User: The target is the Cupin 2 conserved barrel domain protein from Dethiosulfovibrio.

Target sequence: MKDLFVDYSGVRPRLDNGDMVQKVLARGGKLMLAETAFPKKGAVLPDHSHDHEQVTYMVKGRLLFSVEGVRREIGPGDSVYIPANAVHGARVLEDGTVAVDAFTPQREDFLE

Starting nanobody, with each chain numbered sequentially: EVQLVESGGGLVQAGGSLRLSCVASGITIRGRIVAWYRQPPGNERDWVATITRKNPKYADSVKGRFTVSRDNAKNTLYLQMNSLEPEDTATYYCWDEAYMIWGQGTLVTVSS

Co-folded model of the target and the binder:
Amino acid sequence: MKDLFVDYSGVRPRLDNGDMVQKVLARGGKLMLAETAFPKKGAVLPDHSHDHEQVTYMVKGRLLFSVEGVRREIGPGDSVYIPANAVHGARVLEDGTVAVDAFTPQREDFLE
Amino acid sequence: EVQLVESGGGLVQAGGSLRLSCVASGITIRGRIVAWYRQPPGNERDWVATITRKNPKYADSVKGRFTVSRDNAKNTLYLQMNSLEPEDTATYYCWDEAYMIWGQGTLVTVSS
């Protein structure tokens, strides 16, 4: 209803901690899209899991991505499916890496 | 500010039990995805267990021996560790995924 269209220039980060800048983009119902930027290579997203299914799409840069112990380097245009509760993590291989994540259901913990 | 503070570590004989606490401040722990990690001496930090809104998840090495729980009234995450083995010796950390923050750690030493 309201906010069906998200104007990127108006989106403020929900998290900005020096290692990553994360923005919640379009969302609603059972879906959420979020963008994560990593300014510096070497940052680590620790192995973790959540109930949400996730698809990650690489916009630019490069990640060493792991899902259930399987590791792959992913770059622009690549995508990864993370099943519900699968342990996954990443290491940033290039400065300025950007990925977009889709979640179902929404990450309510990103909305406070 | 958001902080996580672990406690409850110490020296215990093999076969013994300990309960670790992770007290959160600056955030409400209810409904959050929070995890325990451990770093054995001279090794990398390894995932141990995650509590989500639904079911907790455990690393294979601790299944059946460790239990995570949450006390919303005390804003505290617990890790109950039973049947401890010398290989469980490590500094244990709690971690909040949404804010990407760590506690300072609490040392657990399991003697034979």

All structures and binding effects discussed here are predictions, not measurements.

What happens when the binder takes R53S, E97K and A98P together?

Advisor: This variant is expected to reduce affinity sharply, so the starting design remains the parent sequence. Before mutation, the binder's E97 in CDR3 hydrogen-bonds to target H48 and forms a salt bridge with target R107, while the backbone of its A98 bonds to target R14. Binder R53 in CDR2 only grazes the surface. The variant cannot be placed reliably, but lysine may repel that R107, and proline may distort the loop.

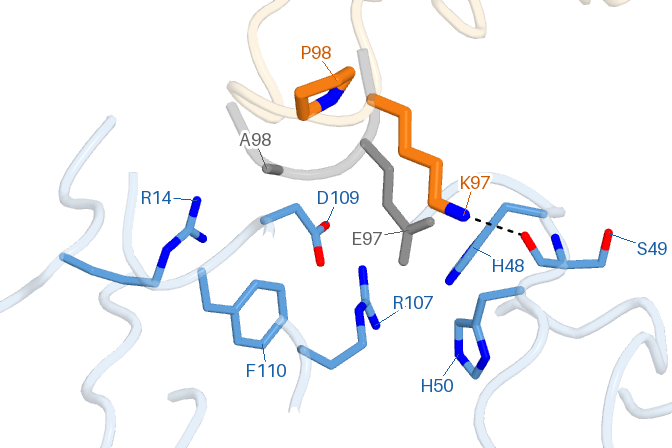
E97K and A98P near target R14, H48 and R107, with old side chains gray, new ones orange and target residues blue. The close-ups each come from a single predicted structure, whose polar contacts are dashed; only those that persist from model to model count as bonds in the text.

User: What about T52Q, K57R and M100H?

Advisor: The combination is computed to be favorable and becomes the parent sequence. In CDR2, Q52 keeps a hydrogen bond to target D51, adds one to that residue's backbone and rests against target H50. Where K57 simply lay against target N85, arginine bonds to its backbone and to target S49. In CDR3, H100 retains target L15 and M20 but loses L45. The added hydrogen bonds may outweigh the lost packing.

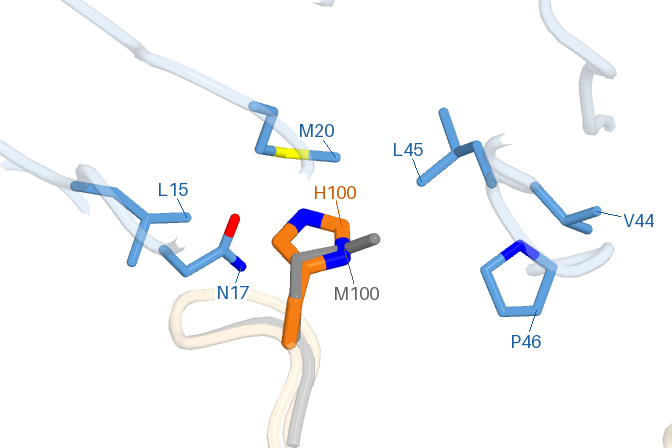
M100H beside target L15, M20 and L45.

User: And if H100M restores the methionine?

Advisor: Predicted affinity is essentially unchanged, and the parent sequence keeps H100. Methionine reaches the target's L45 again, alongside L15 and M20, without apparent benefit. This suggests that the preceding gain comes from the CDR2 mutations.

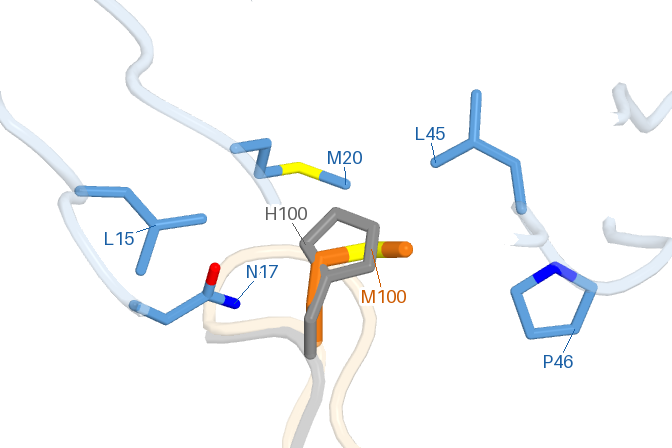
H100M with target L15, M20 and L45.

User: How do R32Y, I33T and T50S fare?

Advisor: They are predicted to destabilize the complex and are dropped. In CDR1, R32Y trades a salt bridge with target E112 for packing against the target's H52, E108 and D109. I33T gives up contact with target H50 for a hydrogen bond to the backbone of target S49, a residue that binder position 50 only brushes either way. The new contacts perhaps fail to repay the lost charge pair and nonpolar packing.

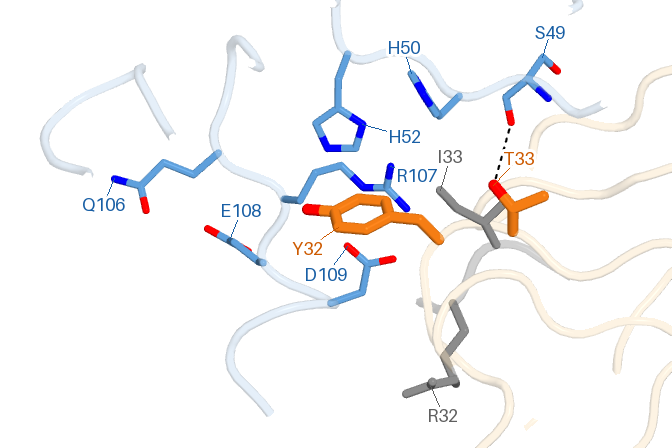
R32Y and I33T among target S49, H50, H52, E108 and D109.

User: What do V34L, Q52R and P56I do?

Advisor: Together they are expected to enhance affinity, and all three are carried forward. Binder R52 replaces glutamine's hydrogen bonds to target D51 with a salt bridge and lies against target H52. Elsewhere, binder R57 gains a salt bridge with target E68, and binder T50 settles against target S49, though binder E97 loses its hydrogen bond to target H48. Binder positions 34 and 56 make no lasting target contact before or after. They might shape the loops, but no single mutation can be credited.

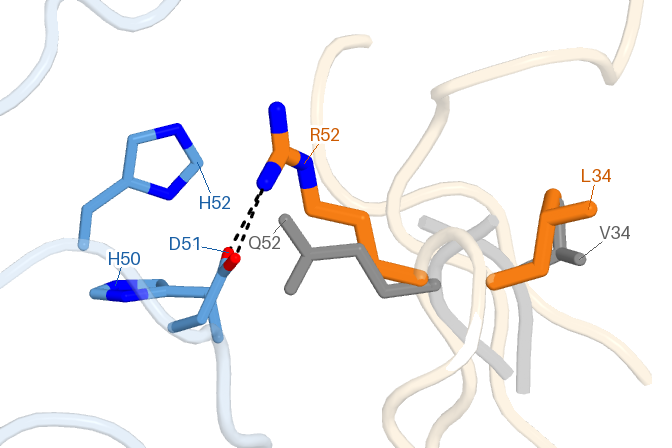
Q52R and V34L, shown with target H50, D51 and H52.

User: What is the effect of T50P, R52E and A98D?

Advisor: They are computed to be highly unfavorable and are not kept. No dependable model of the complex emerges, so the explanation rests on the old contacts. Binder R52 pairs with target D51, and binder A98 sits against target D109, so both mutations would put an acid beside an acid. Proline could also disturb the binder's backbone near target S49.

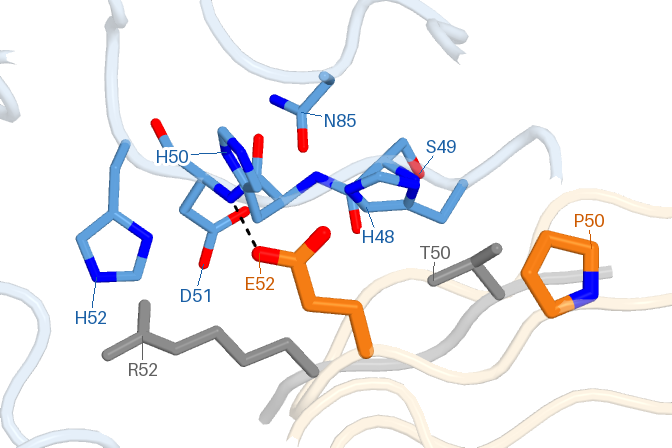
R52E and T50P near target S49, D51 and H52.

User: How about N55R, E97N and Y99M?

Advisor: This variant is computed to be about neutral, leaving the parent sequence as it is. Binder N97 hydrogen-bonds to the target's H48 and R107. It loses glutamate's salt bridge but also removes a negative charge close to target D109, and these effects may cancel. Binder positions 55 and 99 stay at the fringe of the interface.

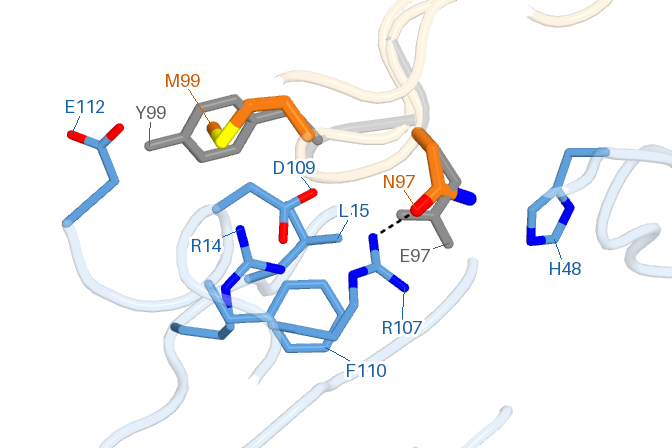
E97N and Y99M with target R14, L15, H48 and R107.

User: What does H100Q do alone?

Advisor: It is predicted to stabilize the complex and joins the parent sequence. Glutamine lies against the target's L15 and M20 just as histidine does, so the contacts do not explain the gain. A flexible, neutral side chain with a polar tip may simply suit this patch.

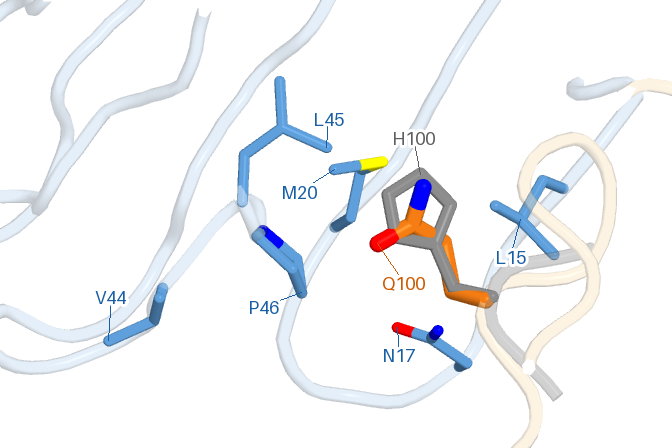
H100Q beside target L15, N17 and M20.

User: And T50S, E97Y and A98R?

Advisor: These are expected to reduce affinity greatly and are set aside, despite several new contacts. Binder S50 hydrogen-bonds to target S49, Y97 bonds to target Q22 and nestles among the target's L45, H48 and F110, and binder R98 pairs with target E112. However, the salt bridge to target R107 disappears, and the new arginine approaches the positive target R14. That repulsion, or leaving target R107 without its polar partner, may cost more than the additions provide.

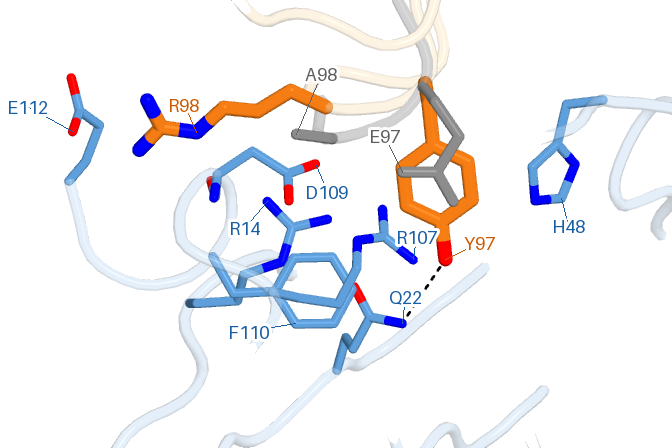
E97Y and A98R among target R14, Q22, H48, R107 and E112.

User: What follows from I33P, E97Q and Q100R?

Advisor: The set is predicted to destabilize the complex severely, so the parent sequence stands. The mutations alter the binder's partners for three target patches at once: H50, H48 with R107, and L15 with M20. The new binding geometry is too uncertain to interpret. Proline may bend CDR1, glutamine cannot form a salt bridge, and arginine would bring charge to nonpolar side chains.

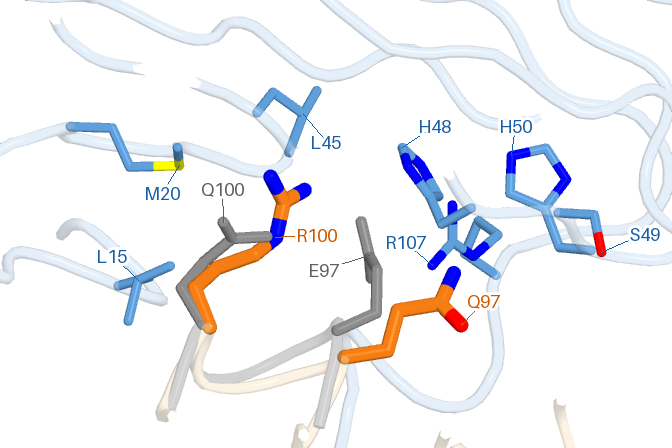
Q100R and E97Q near target L15, M20, H48 and R107.

User: How does the variant with R32Y, R57Q and Q100W compare?

Advisor: It is computed to be strongly unfavorable and is discarded. There is no trustworthy bound arrangement to inspect, but replacing both arginines removes the charges that pair with the target's E112 and E68. Tryptophan might also be too bulky beside target L15 and M20.

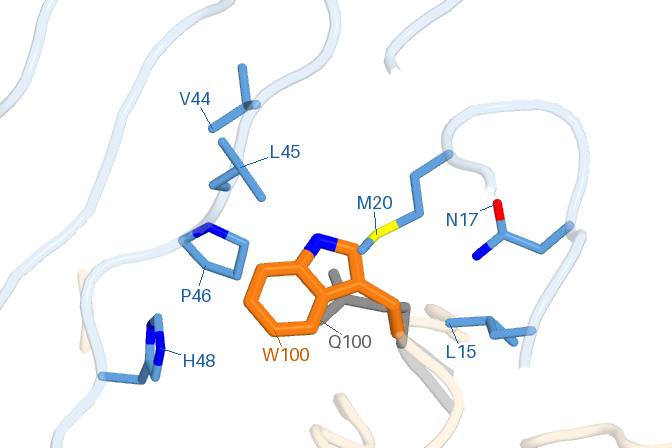
Q100W with target L15, M20 and L45.

User: What if R52T brings back the starting threonine?

Advisor: That mutation is expected to enhance affinity, and it enters the parent sequence. Threonine exchanges the salt bridge with target D51 for a hydrogen bond and fits against the target's H50 and D51. The backbones of binder R53 and K54 now bond to that aspartate too. The smaller side chain plausibly lets CDR2 close around it, which seems worth more than a charge pair.

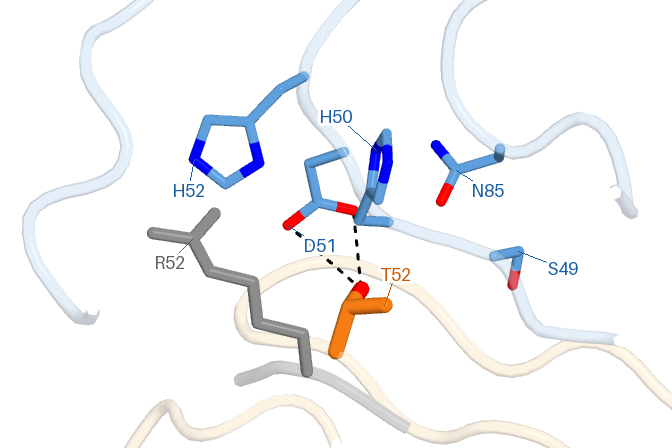
R52T beside target H50, D51 and H52.

User: What about I33L, R57Q and Y99W?

Advisor: They are predicted to destabilize the complex markedly, and none is retained. Binder L33 still meets target H50, and binder W99 gains contact with target L15. Binder Q57 hydrogen-bonds to the target's S49 and N85 but lacks the salt bridge to its E68. The binder's W47, T50 and T52 each lose some packing as well. The missing charge pair is a plausible cause, though the altered shape at binder position 33 could also matter.

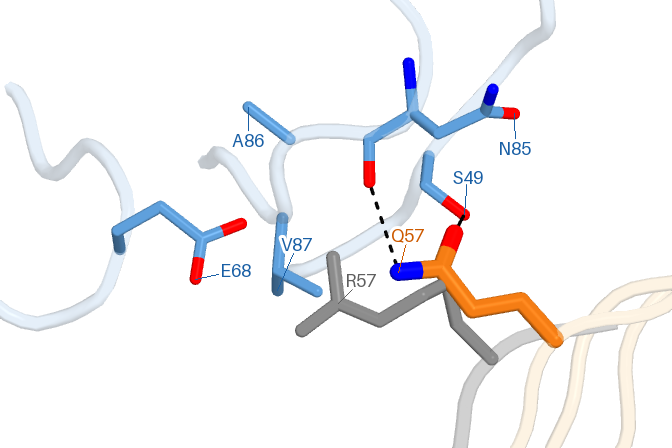
R57Q near target S49, E68 and N85.

User: Does Y99F make a difference?

Advisor: It is expected to leave affinity about the same, so Y99 stays. Either ring only skims the target around L15 and N17, suggesting that the tyrosine hydroxyl contributes little.

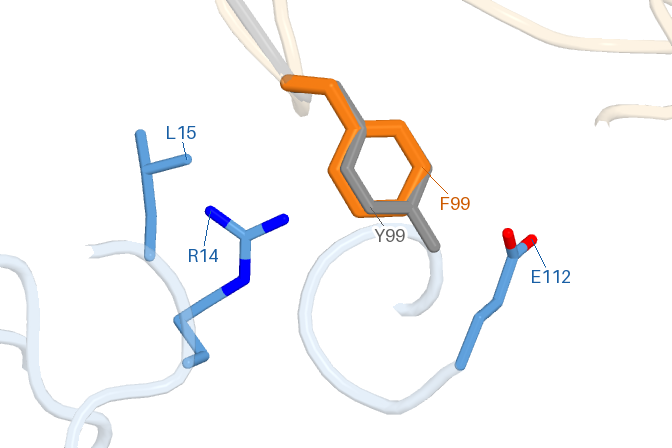
Y99F with target R14, L15 and E112.

User: And Y99F combined with I33A and R53K?

Advisor: This variant is computed to be very unfavorable and is not adopted. Binder A33 no longer reaches target H50, and binder T50 loses its packing against target S49. Binder K53 preserves the backbone bond to target D51, while binder F99 remains peripheral. Since Y99F alone is neutral, losing isoleucine's bulk is the likeliest cause, although R53K is not excluded.

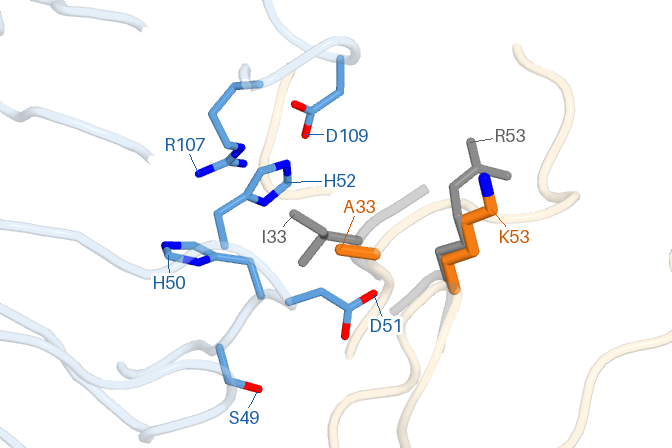
I33A and R53K near target S49, H50 and D51.

User: What does I33E do by itself?

Advisor: It is expected to reduce affinity substantially, so the parent sequence keeps I33. Glutamate still touches target H50, but its charge sits near the target's D51 and D109, and binder T50 again loses its packing with target S49. Repulsion in this acidic neighborhood probably explains why isoleucine suits it better.

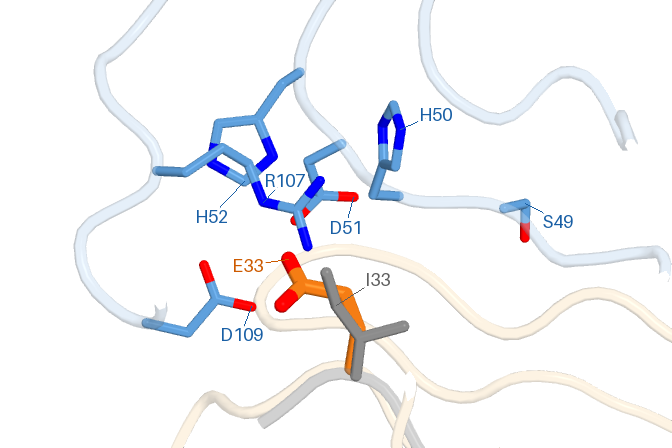
I33E among target H50, D51 and D109.

User: How does K54N fare?

Advisor: The predicted stability of the complex hardly moves, and K54 is retained. Asparagine keeps the packing and backbone bond to target D51 and adds a side-chain hydrogen bond, but binder R53 loses its own bond to that residue. The exchange appears to be roughly even.

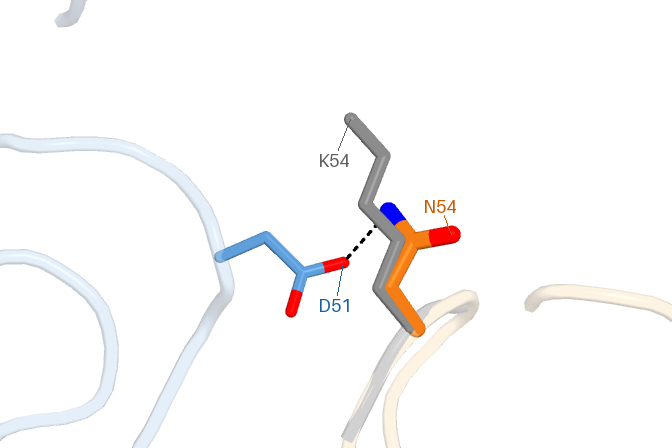
K54N beside target D51.

User: Which design is best overall, and what does this target want from a binder?

Advisor: The best is the parent sequence reached with R52T. It differs from the start by V34L, P56I, K57R and M100Q, is computed to be far more favorable, and has a confidently modelled interface.

Its sequence is: EVQLVESGGGLVQAGGSLRLSCVASGITIRGRILAWYRQPPGNERDWVATITRKNIRYADSVKGRFTVSRDNAKNTLYLQMNSLEPEDTATYYCWDEAYQIWGQGTLVTVSS

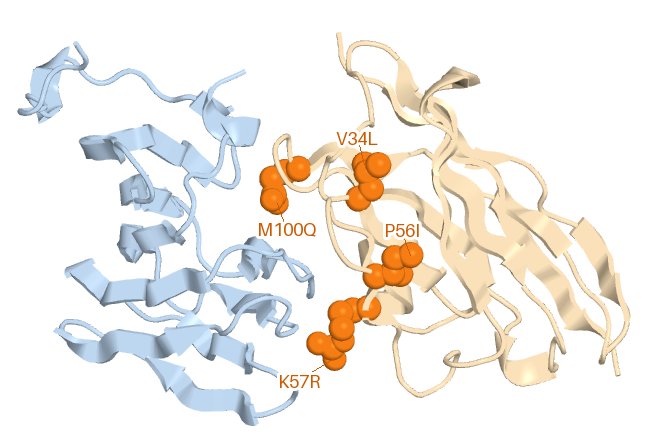
The whole final complex, with the target pale blue, the binder pale orange and side chains that differ from the start as orange spheres.

In CDR2, the predictions favor threonine over arginine at 52, where it joins the backbones of binder residues 53 and 54 in holding target D51. They favor arginine at 57, reaching the target's E68 and N85. In CDR1, they support nonpolar I33 against target H50.

In CDR3, position 97 appears to need a polar partner for the target's H48 and R107: glutamate, or possibly asparagine. Small A98 fits against target D109 while its backbone bonds to target R14. At binder position 100, glutamine is preferred beside target L15 and M20. The binder's aromatic Y37, W47, W95 and W102 cover the target's P46, D47, H48 and V87, though no variant tests them. Binder positions 54 and 99 tolerate some change.

The predictions argue most directly against an acid at binder position 33. With less certainty, because the mutations come in groups, they also disfavor shrinking that residue, acids facing target D51 or D109, positive charges near target R14 or R107, prolines at contact positions, and removing the binder's R32 or R57.